Mutations of a nanobody modelled against ribosomal protein uL30

The surface covered by the binder comprised a helix, neighbouring loops and nearby β-strands of large ribosomal subunit protein uL30 from Clostridia. It offered both hydrocarbon side chains and polar groups to the binder, a nanobody (VHH) of 122 residues. All structures were computed, as was every judgement that a mutation strengthened, weakened or preserved binding; nothing was measured.

Target sequence, possibly one domain of the protein: MAETKKPAAKKPAAKKPAVKKAASLTIKLTRSLSGRSEKQIATAQSLGLKKIGDVTVQPDNAQTNGKIAKISHMVLVTKA

Starting nanobody: QVQLQESGGGSVQAGGSLKLSCAASGRTVFFLEMGWFRQAPGQDREFVATIILSYVARYADSVKGRFTISRDNAKNTGYLQMNSLKPEDTAVYYCAAALRGGGDRAEGYDYWGQGTQVTVSS

Predicted starting complex, target first:
């Protein structure tokens, strides 16, 4: 009986779909939306941020960068 | 402690180009905003350009169309491409960074480099 040993060091990565790693940002609301302009509130909510401590993960692209810039003083951003 | 280090300064004739770099080291802190300021002798520090993340850039009117700011977030590195340089661009250029929005005022930035001299001769 021939015993076939798995080549544990070699994965068939070429055959499996390689998910392209998307750059992402972790965005945390650190200041209250209370008393902010309606545009700032809408921007925060479009990112899924409503109350202090809320966290969202969003793609690092021009649209997300623009939203963050509008509320930059109210959020903490790191790389996901 | 975060340390910013400028490079790429030097002397160039009017009409020439320089590319400044700013690298962060010491500890891994993600900056929301990176910027460039400059100071000529006897003058206050002047805003040049700033960038939030990778895509949201702003420029002083005096450099619009001639300077381009960029950054590589993965390396915590910022860049300032300076084209069509003029003698009035002569100054010490400072890299700055902020954990939150810094804007066009020096007071909004938490970290500063030591400066690199740019001299543009006619």
């Amino acid at each position: 009986m021939a015993e076939t040993k798995k080549p544990a060091a070699k994965k068939p990565a070429a055959k499996k779909p390689a998910v392209k790693k998307a750059a992402s940002l972790t965005i945390k609301l650190t200041r209250s939306l209370s008393g902010r302009s309606e545009k700032q509130i809408a921007t925060a909510q479009s990112l899924g941020l409503k109350k202090i401590g809320d966290v969202t993960v969003q793609p690092d692209n021009a649209q997300t960068n623009g939203k963050i810039a509008k509320i930059s003083h109210m959020v903490l951003v790191t790389k996901a | 402690q975060v340390q910013l280090q400028e490079s790429g300064g030097g002397s160039v004739q009017a009409g020439g180009s320089l590319k400044l770099s700013c690298a962060a080291s010491g500890r891994t802190v993600f900056f929301l905003e990176m910027g460039w300021f400059r100071q000529a002798p006897g003058q206050d520090r002047e805003f040049v350009a700033t960038i939030i993340l990778s895509y949201v850039a702003r420029y002083a009117d005096s450099v619009k169309g001639r300077f381009t700011i960029s950054r590589d977030n993965a390396k915590n590195t910022g860049y300032l491409q300076m084209n069509s340089l003029k003698p009035e661009d002569t100054a010490v250029y400072y890299c700055a960074a902020a954990l939150r929005g810094g804007g066009d005022r020096a007071e909004g930035y938490d970290y500063w480099g030591q400066g690199t001299q740019v001299t543009v001769s006619s």

Residues are numbered sequentially along each chain, without an antibody numbering scheme. In the starting model, the binder's CDR1 loop lay against target S72 and V77 to K79, CDR2 covered target L25 and the stretch from N61 to A69, and CDR3 reached target T30. Each step mutated the current lead, initially this starting design, and was compared with it.

Step 1. For F30L with L53R, the prediction was weaker binding. Binder F30, in CDR1, had rested on target V77, T78 and K79, and L53, in CDR2, on target L25, N65 and I68. The variant could not be placed reliably. A smaller side chain on the strand or a charge beside two hydrophobic residues might each have been responsible.

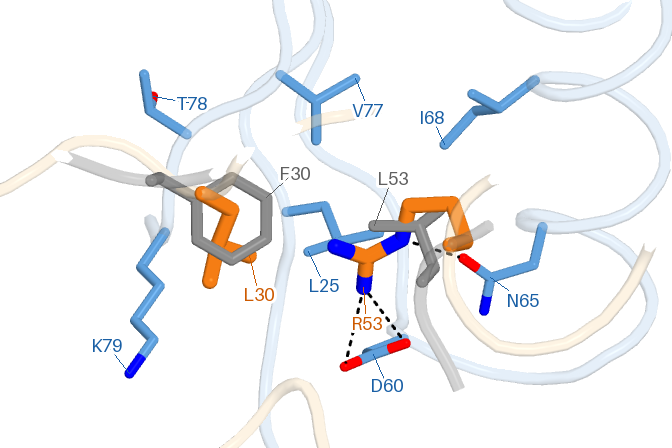
L53R and F30L near target L25, N65, I68, V77 and K79, with old side chains gray, new ones orange and target residues blue. Each close-up shows one of several predicted models, with close polar atoms joined by dashes; the text follows the consensus of the predictions, so the two can differ.

Step 2. If L53I and Y55V were made in CDR2, binding would be expected to suffer. Besides the L53 contacts, these put at risk the fit of binder Y55 against target N61, A62 and N65, and its backbone hydrogen bond to N65. No dependable complex emerged. Valine may have been too short to replace the ring, although the isoleucine was not tested separately.

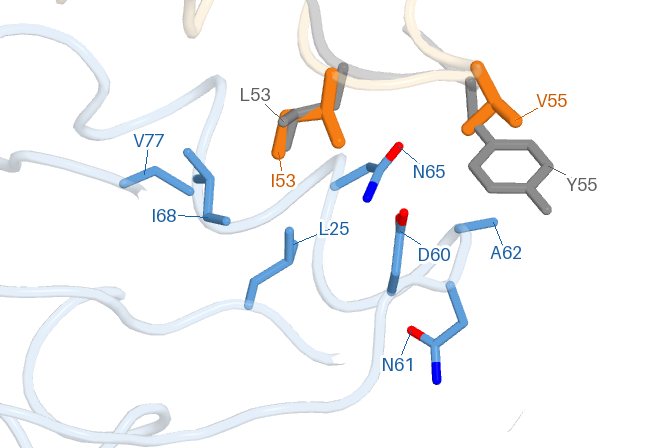
L53I and Y55V with target L25, N61, A62, N65 and I68.

Step 3. With I52L and R100Q on the binder, predicted binding fell far below that of the current lead. I52, in CDR2, had touched A69 on the target helix, and R100, in CDR3, had hydrogen-bonded to target T30. One mutation moved a side-chain branch and the other removed a charge, but with the binding mode unresolved, neither could be singled out.

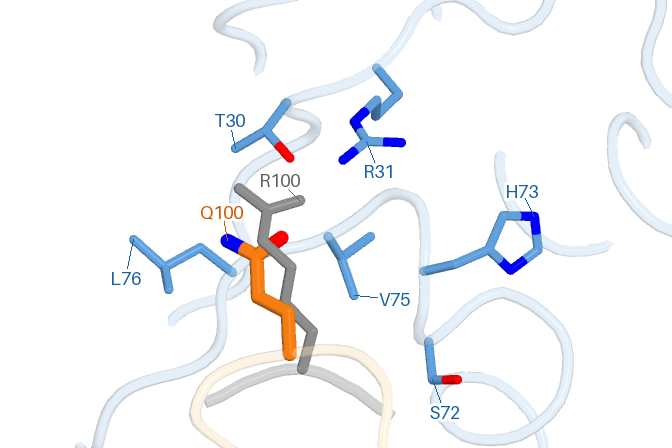
R100Q, laid onto the earlier design's pose, with target T30, R31, H73 and L76.

Step 4. The L32E and L53Y variant seemed, by prediction, to bind much less strongly than the current lead. Binder L32, in CDR1, had sat against target S72 and V77, and L53 against L25, N65 and I68. The variant's position was uncertain. Burying glutamate beside valine would be costly, and tyrosine might have crowded the space that held leucine.

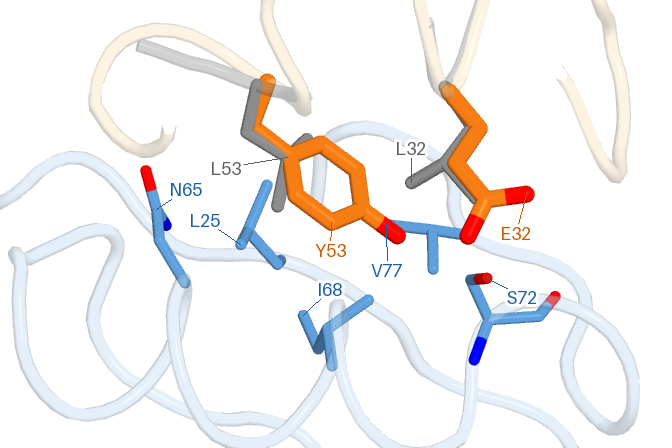
L53Y and L32E, laid onto the earlier design's pose, with target L25, I68, S72 and V77.

Step 5. The binder bearing F30P and S54F greatly underperformed the current lead in the calculations. Proline removed the ring that had covered target V77 to K79, while phenylalanine added bulk in CDR2 where the backbone of binder S54 had bonded to target N65. Either could explain the lack of a credible complex.

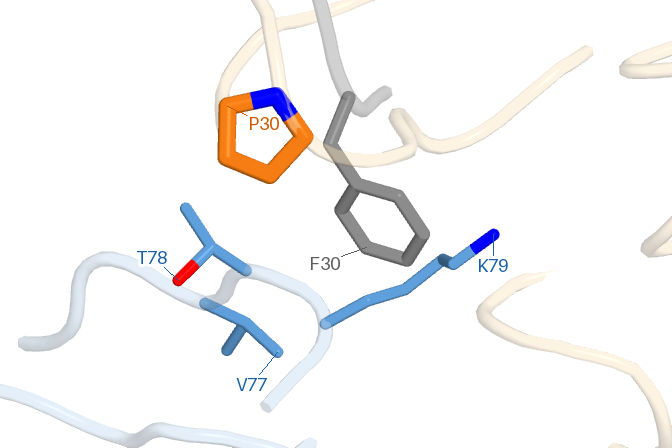
F30P, laid onto the earlier design's pose, with target V77, T78 and K79.

Step 6. The change combining F31P and R105S was predicted to hurt binding. Neither binder F31, in CDR1, nor R105, in CDR3, had touched the target consistently, yet the variant had no well-defined placement. The contacts did not explain this; proline may have distorted the loop between F30 and L32.

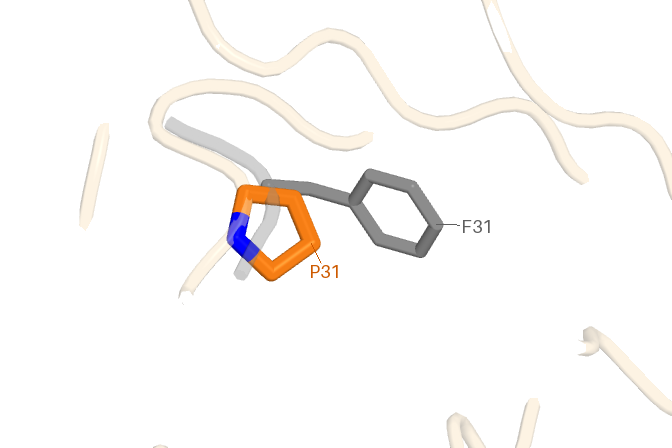
F31P, with no target residue close enough to be drawn.

Step 7. For V29D with L53V, the prediction was stronger binding, and the variant became the current lead. Binder position 29, in CDR1, made no lasting contact with either side chain, and V53 retained target L25, N65 and I68. Elsewhere, binder L32 reached target I68, S54 hydrogen-bonded to target D60, and Y55 also met D60. The shorter valine may have let the loops settle closer, though credit could not be divided between the mutations.

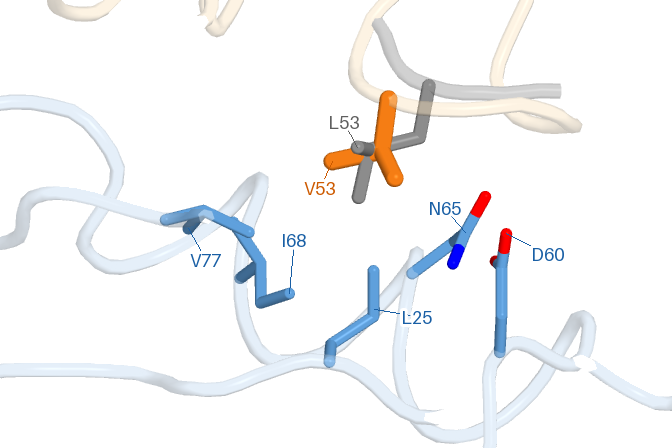
L53V with target L25, D60, N65, I68 and V77.

Step 8. If D29V and S54K were introduced, binding would be expected to weaken. Binder position 29 again stayed clear of the target. K54 kept the backbone bond to target N65 but lost the bond to D60, and binder R100 lost a contact with target L76. Despite its complementary charge, lysine was perhaps too long to serve D60 as serine had, although the reversion at 29 may also have mattered.

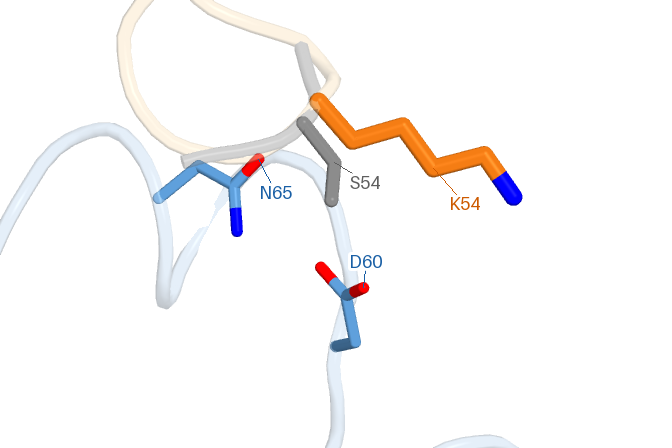
S54K with target D60 and N65.

Step 9. With R100K on the binder, predicted binding stayed about level, and the current lead was retained. The arginine had hydrogen-bonded to target T30 and the V75 backbone and had lain against R31, H73 and L76. Lysine kept only the unfavourable proximity to positively charged R31, and binder L32 lost target I68. That so much could go at no evident cost suggested the arginine contributed little overall.

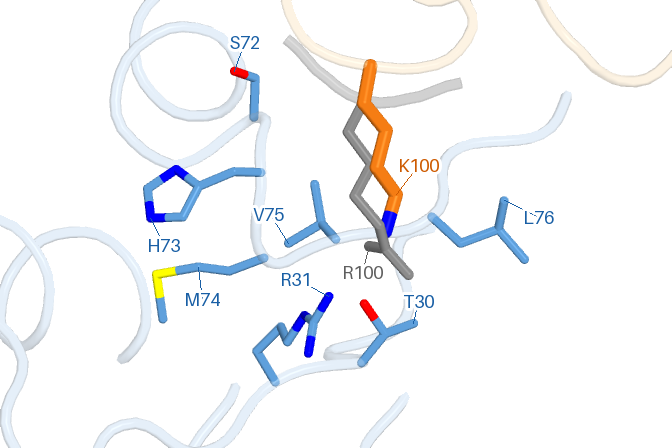
R100K with target T30, R31, H73, V75 and L76.

Step 10. The Y55M variant appeared in the modelling to bind far less strongly than the current lead. Binder Y55 had spanned target D60, N61, A62 and N65, with a backbone bond to N65, whereas the methionine variant could not be positioned with confidence. This single mutation isolated the tyrosine's importance. A flexible chain presumably could not replace its broad, rigid ring and polar tip.

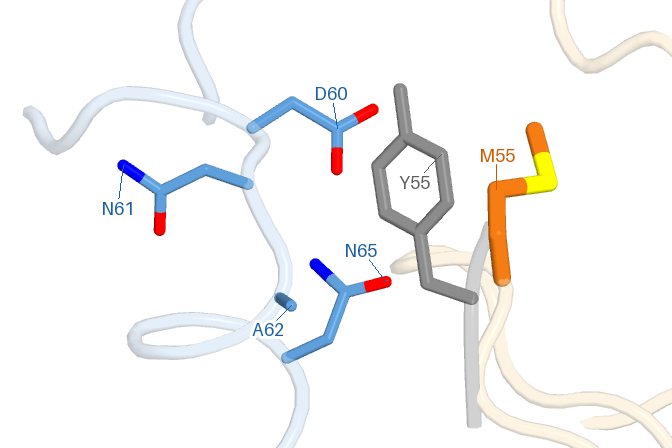
Y55M, laid onto the earlier design's pose, with target D60, N61, A62 and N65.

Step 11. The binder bearing F30H and I52Y was predicted to underperform the current lead by a wide margin. Binder F30 had covered target V77 and T78, and I52 had met A69; the variant's pose was indeterminate. Histidine offered a more polar ring to the strand, and tyrosine may have been too large against the helix.

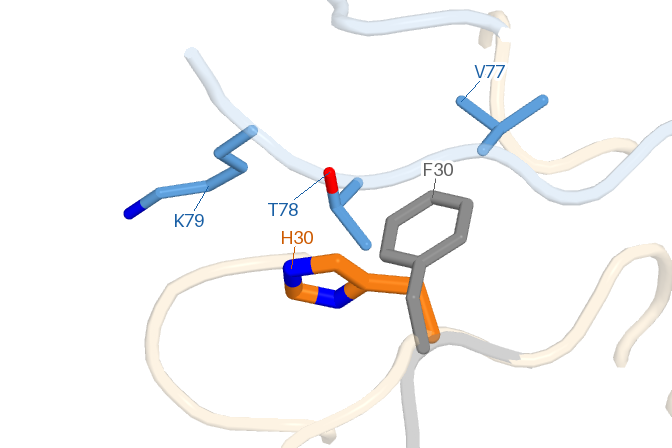
F30H, laid onto the earlier design's pose, with target V77, T78 and K79.

Step 12. The G102A change in CDR3 helped predicted binding and was carried forward in the current lead. The glycine had no regular contact, and alanine only grazed target H73, but neighbouring binder G101 gained a backbone hydrogen bond to H73. Alanine allows fewer backbone conformations than glycine, so it may have steadied this glycine-rich loop in a useful shape.

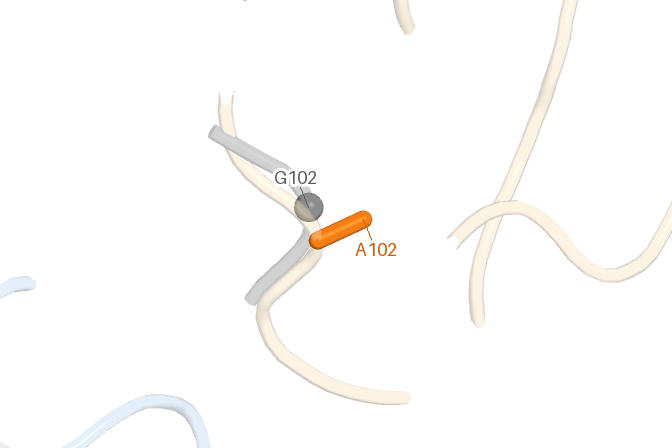
G102A, with no target residue close enough to be drawn.

Step 13. For S54L with V56H, the prediction was much weaker binding. Binder S54 had bonded to target D60 and N65, and V56, also in CDR2, had nestled against N65 and A69. No trustworthy arrangement was found for the variant. Leucine had no hydroxyl to offer D60, and histidine may have crowded the helix.

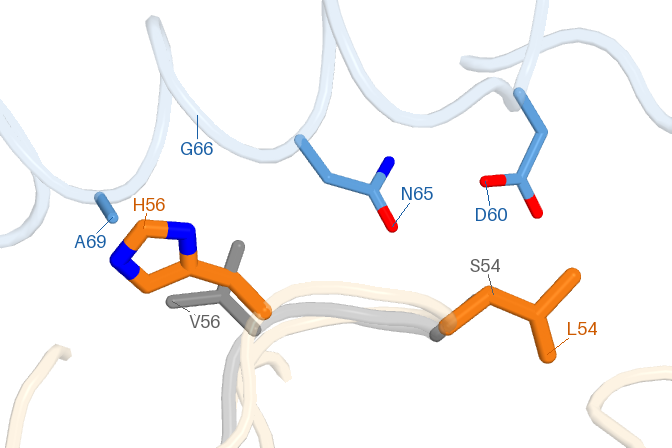
V56H and S54L with target D60, N65, G66 and A69.

Step 14. If V53L and Y55F were made, predicted binding would be severely compromised. Binder L53 touched the same three target residues as valine, and F55 kept N61, A62 and N65 but lost D60. The hydrogen bonds from binder S54 to target D60 and from G101 to H73 also vanished. Both D60 contacts had first appeared alongside V53, so the longer leucine was as plausible a cause as the missing hydroxyl.

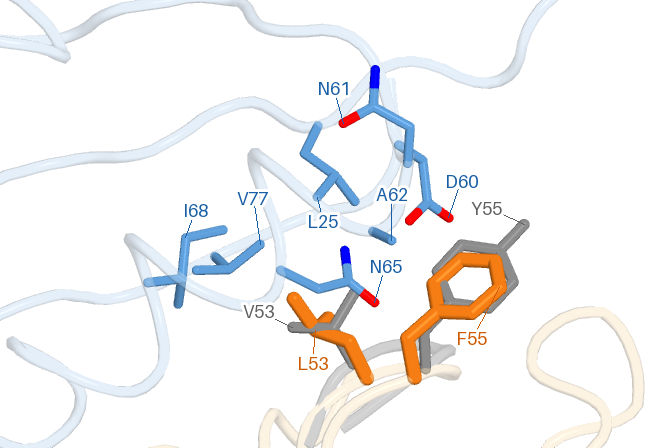
Y55F and V53L with target L25, D60, N61, N65 and I68.

Step 15. With I52L and Y55N on the binder, computed binding dropped sharply. I52 had met target A69 and Y55 the stretch from D60 to N65, and the variant yielded no reliable complex. Asparagine was polar but lacked the ring's surface, a loss consistent with step 10. I52L had again appeared only in a pair, leaving its own effect unknown.

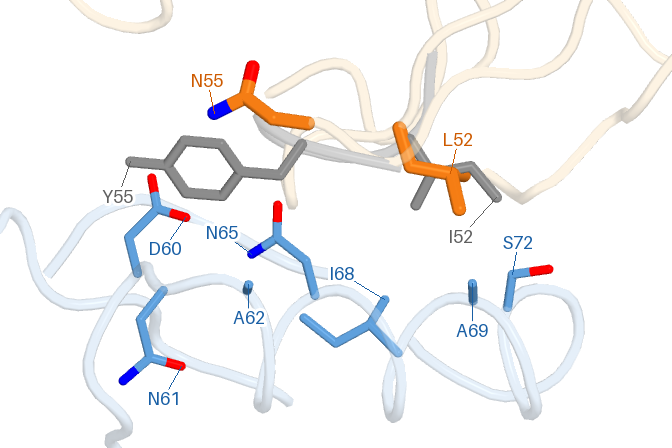
Y55N and I52L, laid onto the earlier design's pose, with target D60, N61, N65 and A69.

Step 16. The A102V variant seemed, by prediction, to bind about as strongly as the current lead, and was not adopted. Valine lacked alanine's faint touch on target H73, and the bond from binder G101 to H73 disappeared. That bond was therefore unlikely to be the whole benefit of alanine; restricting the backbone, which both residues do, fitted better.

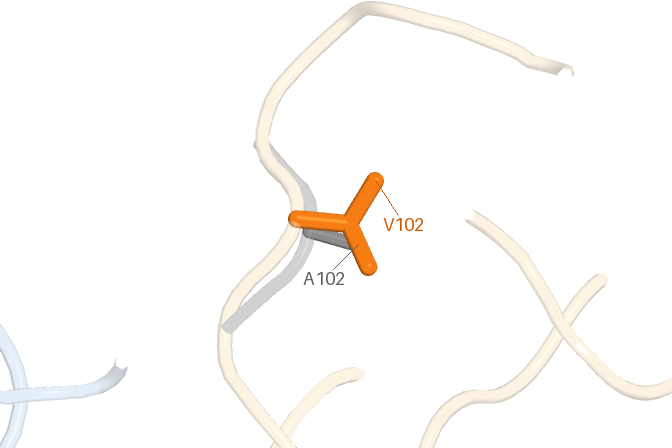
A102V, with no target residue close enough to be drawn.

Step 17. The binder bearing T28I and R100T outperformed the current lead in the prediction and replaced it. Position 28, in CDR1, had no persistent contact before or after. T100 gave up the arginine's contacts with target T30, R31 and L76 and only brushed S72 and V75, while binder F30 gained target L25. Removing a positive charge beside R31 may have helped, but a contribution from I28 could not be excluded.

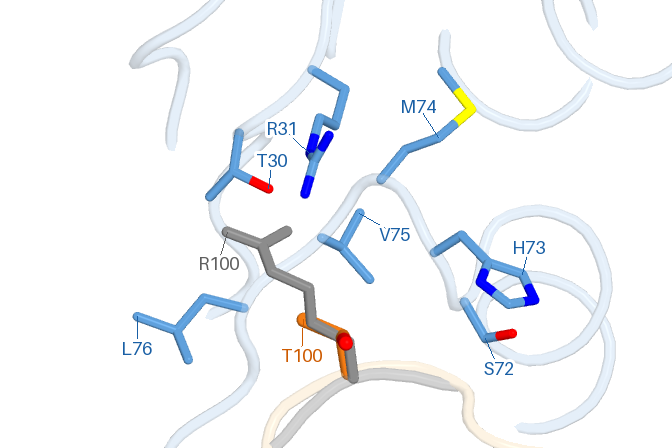
R100T with target T30, R31, S72, V75 and L76.

Step 18. The change combining S54N and T100A was expected to hurt binding. Binder N54 preserved the backbone bond to target N65 but, like lysine earlier, lost the bond to D60. A100 still skimmed target S72 but no longer V75. Serine's short hydroxyl group seemed better placed for D60, although either loss could have contributed.

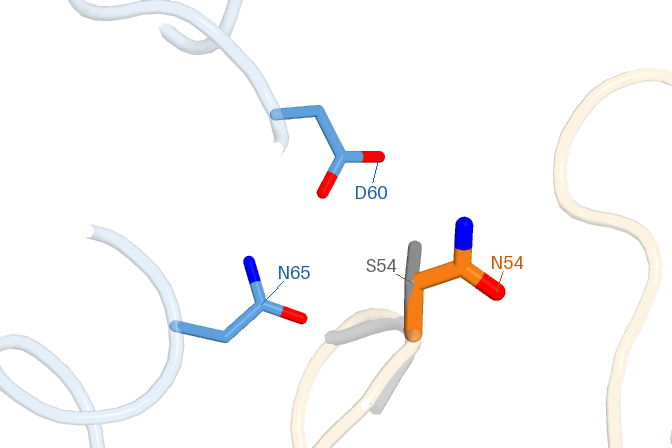
S54N with target D60 and N65.

Step 19. For D29V with T100R, the prediction was far weaker binding. Binder D29 had by now come to rest against target K79, an opposite charge, and valine lost that contact. R100 recovered target T30 and L76 but again sat near R31, while binder F30 lost target L25 and G101 its bond to H73. Both mutations made the charge pairing less favourable, a plausible cause that could not be assigned to either alone.

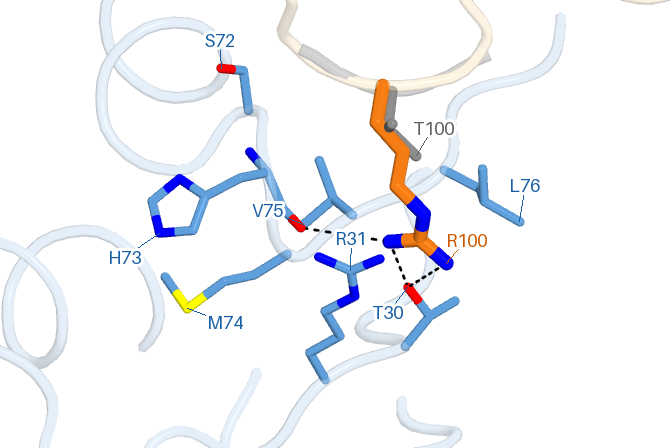
T100R with target T30, R31, H73 and L76.

The best design overall was that of step 17, carrying T28I, V29D, L53V, R100T and G102A. It was predicted to bind far better than the starting nanobody, with a confidently modelled interface.

Final nanobody: QVQLQESGGGSVQAGGSLKLSCAASGRIDFFLEMGWFRQAPGQDREFVATIIVSYVARYADSVKGRFTISRDNAKNTGYLQMNSLKPEDTAVYYCAAALTGAGDRAEGYDYWGQGTQVTVSS

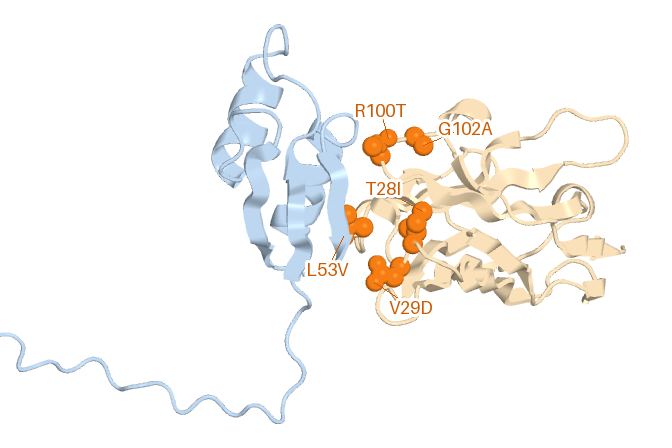
The final complex, with the target pale blue, the binder pale orange and side chains that differ from the start as orange spheres.

Against this target, the predictions favoured hydrophobic cover from CDR1 and CDR2, edged with hydrogen bonds. Binder F30 lay over target L25 and V77 to K79, and L32 over I68, S72 and V77, while compact aliphatic residues, I52, V53 and V56, fitted the helix face of N65, I68 and A69. Tyrosine at 55, against target N61 and N65, had the clearest individual support, and a small serine at 54 reached D60. The backbones of both bonded to N65, as did that of framework N73 to target K79 and that of binder G101 to target S72 and H73.

At the margins, the predictions favoured aspartate at binder 29 near target K79, uncharged threonine at 100, and alanine or valine over glycine at 102. They argued against replacing Y55 and, on evidence from paired mutations only, against charge or added bulk at the hydrophobic positions, larger residues at 54, proline in CDR1, and a positive side chain beside target R31.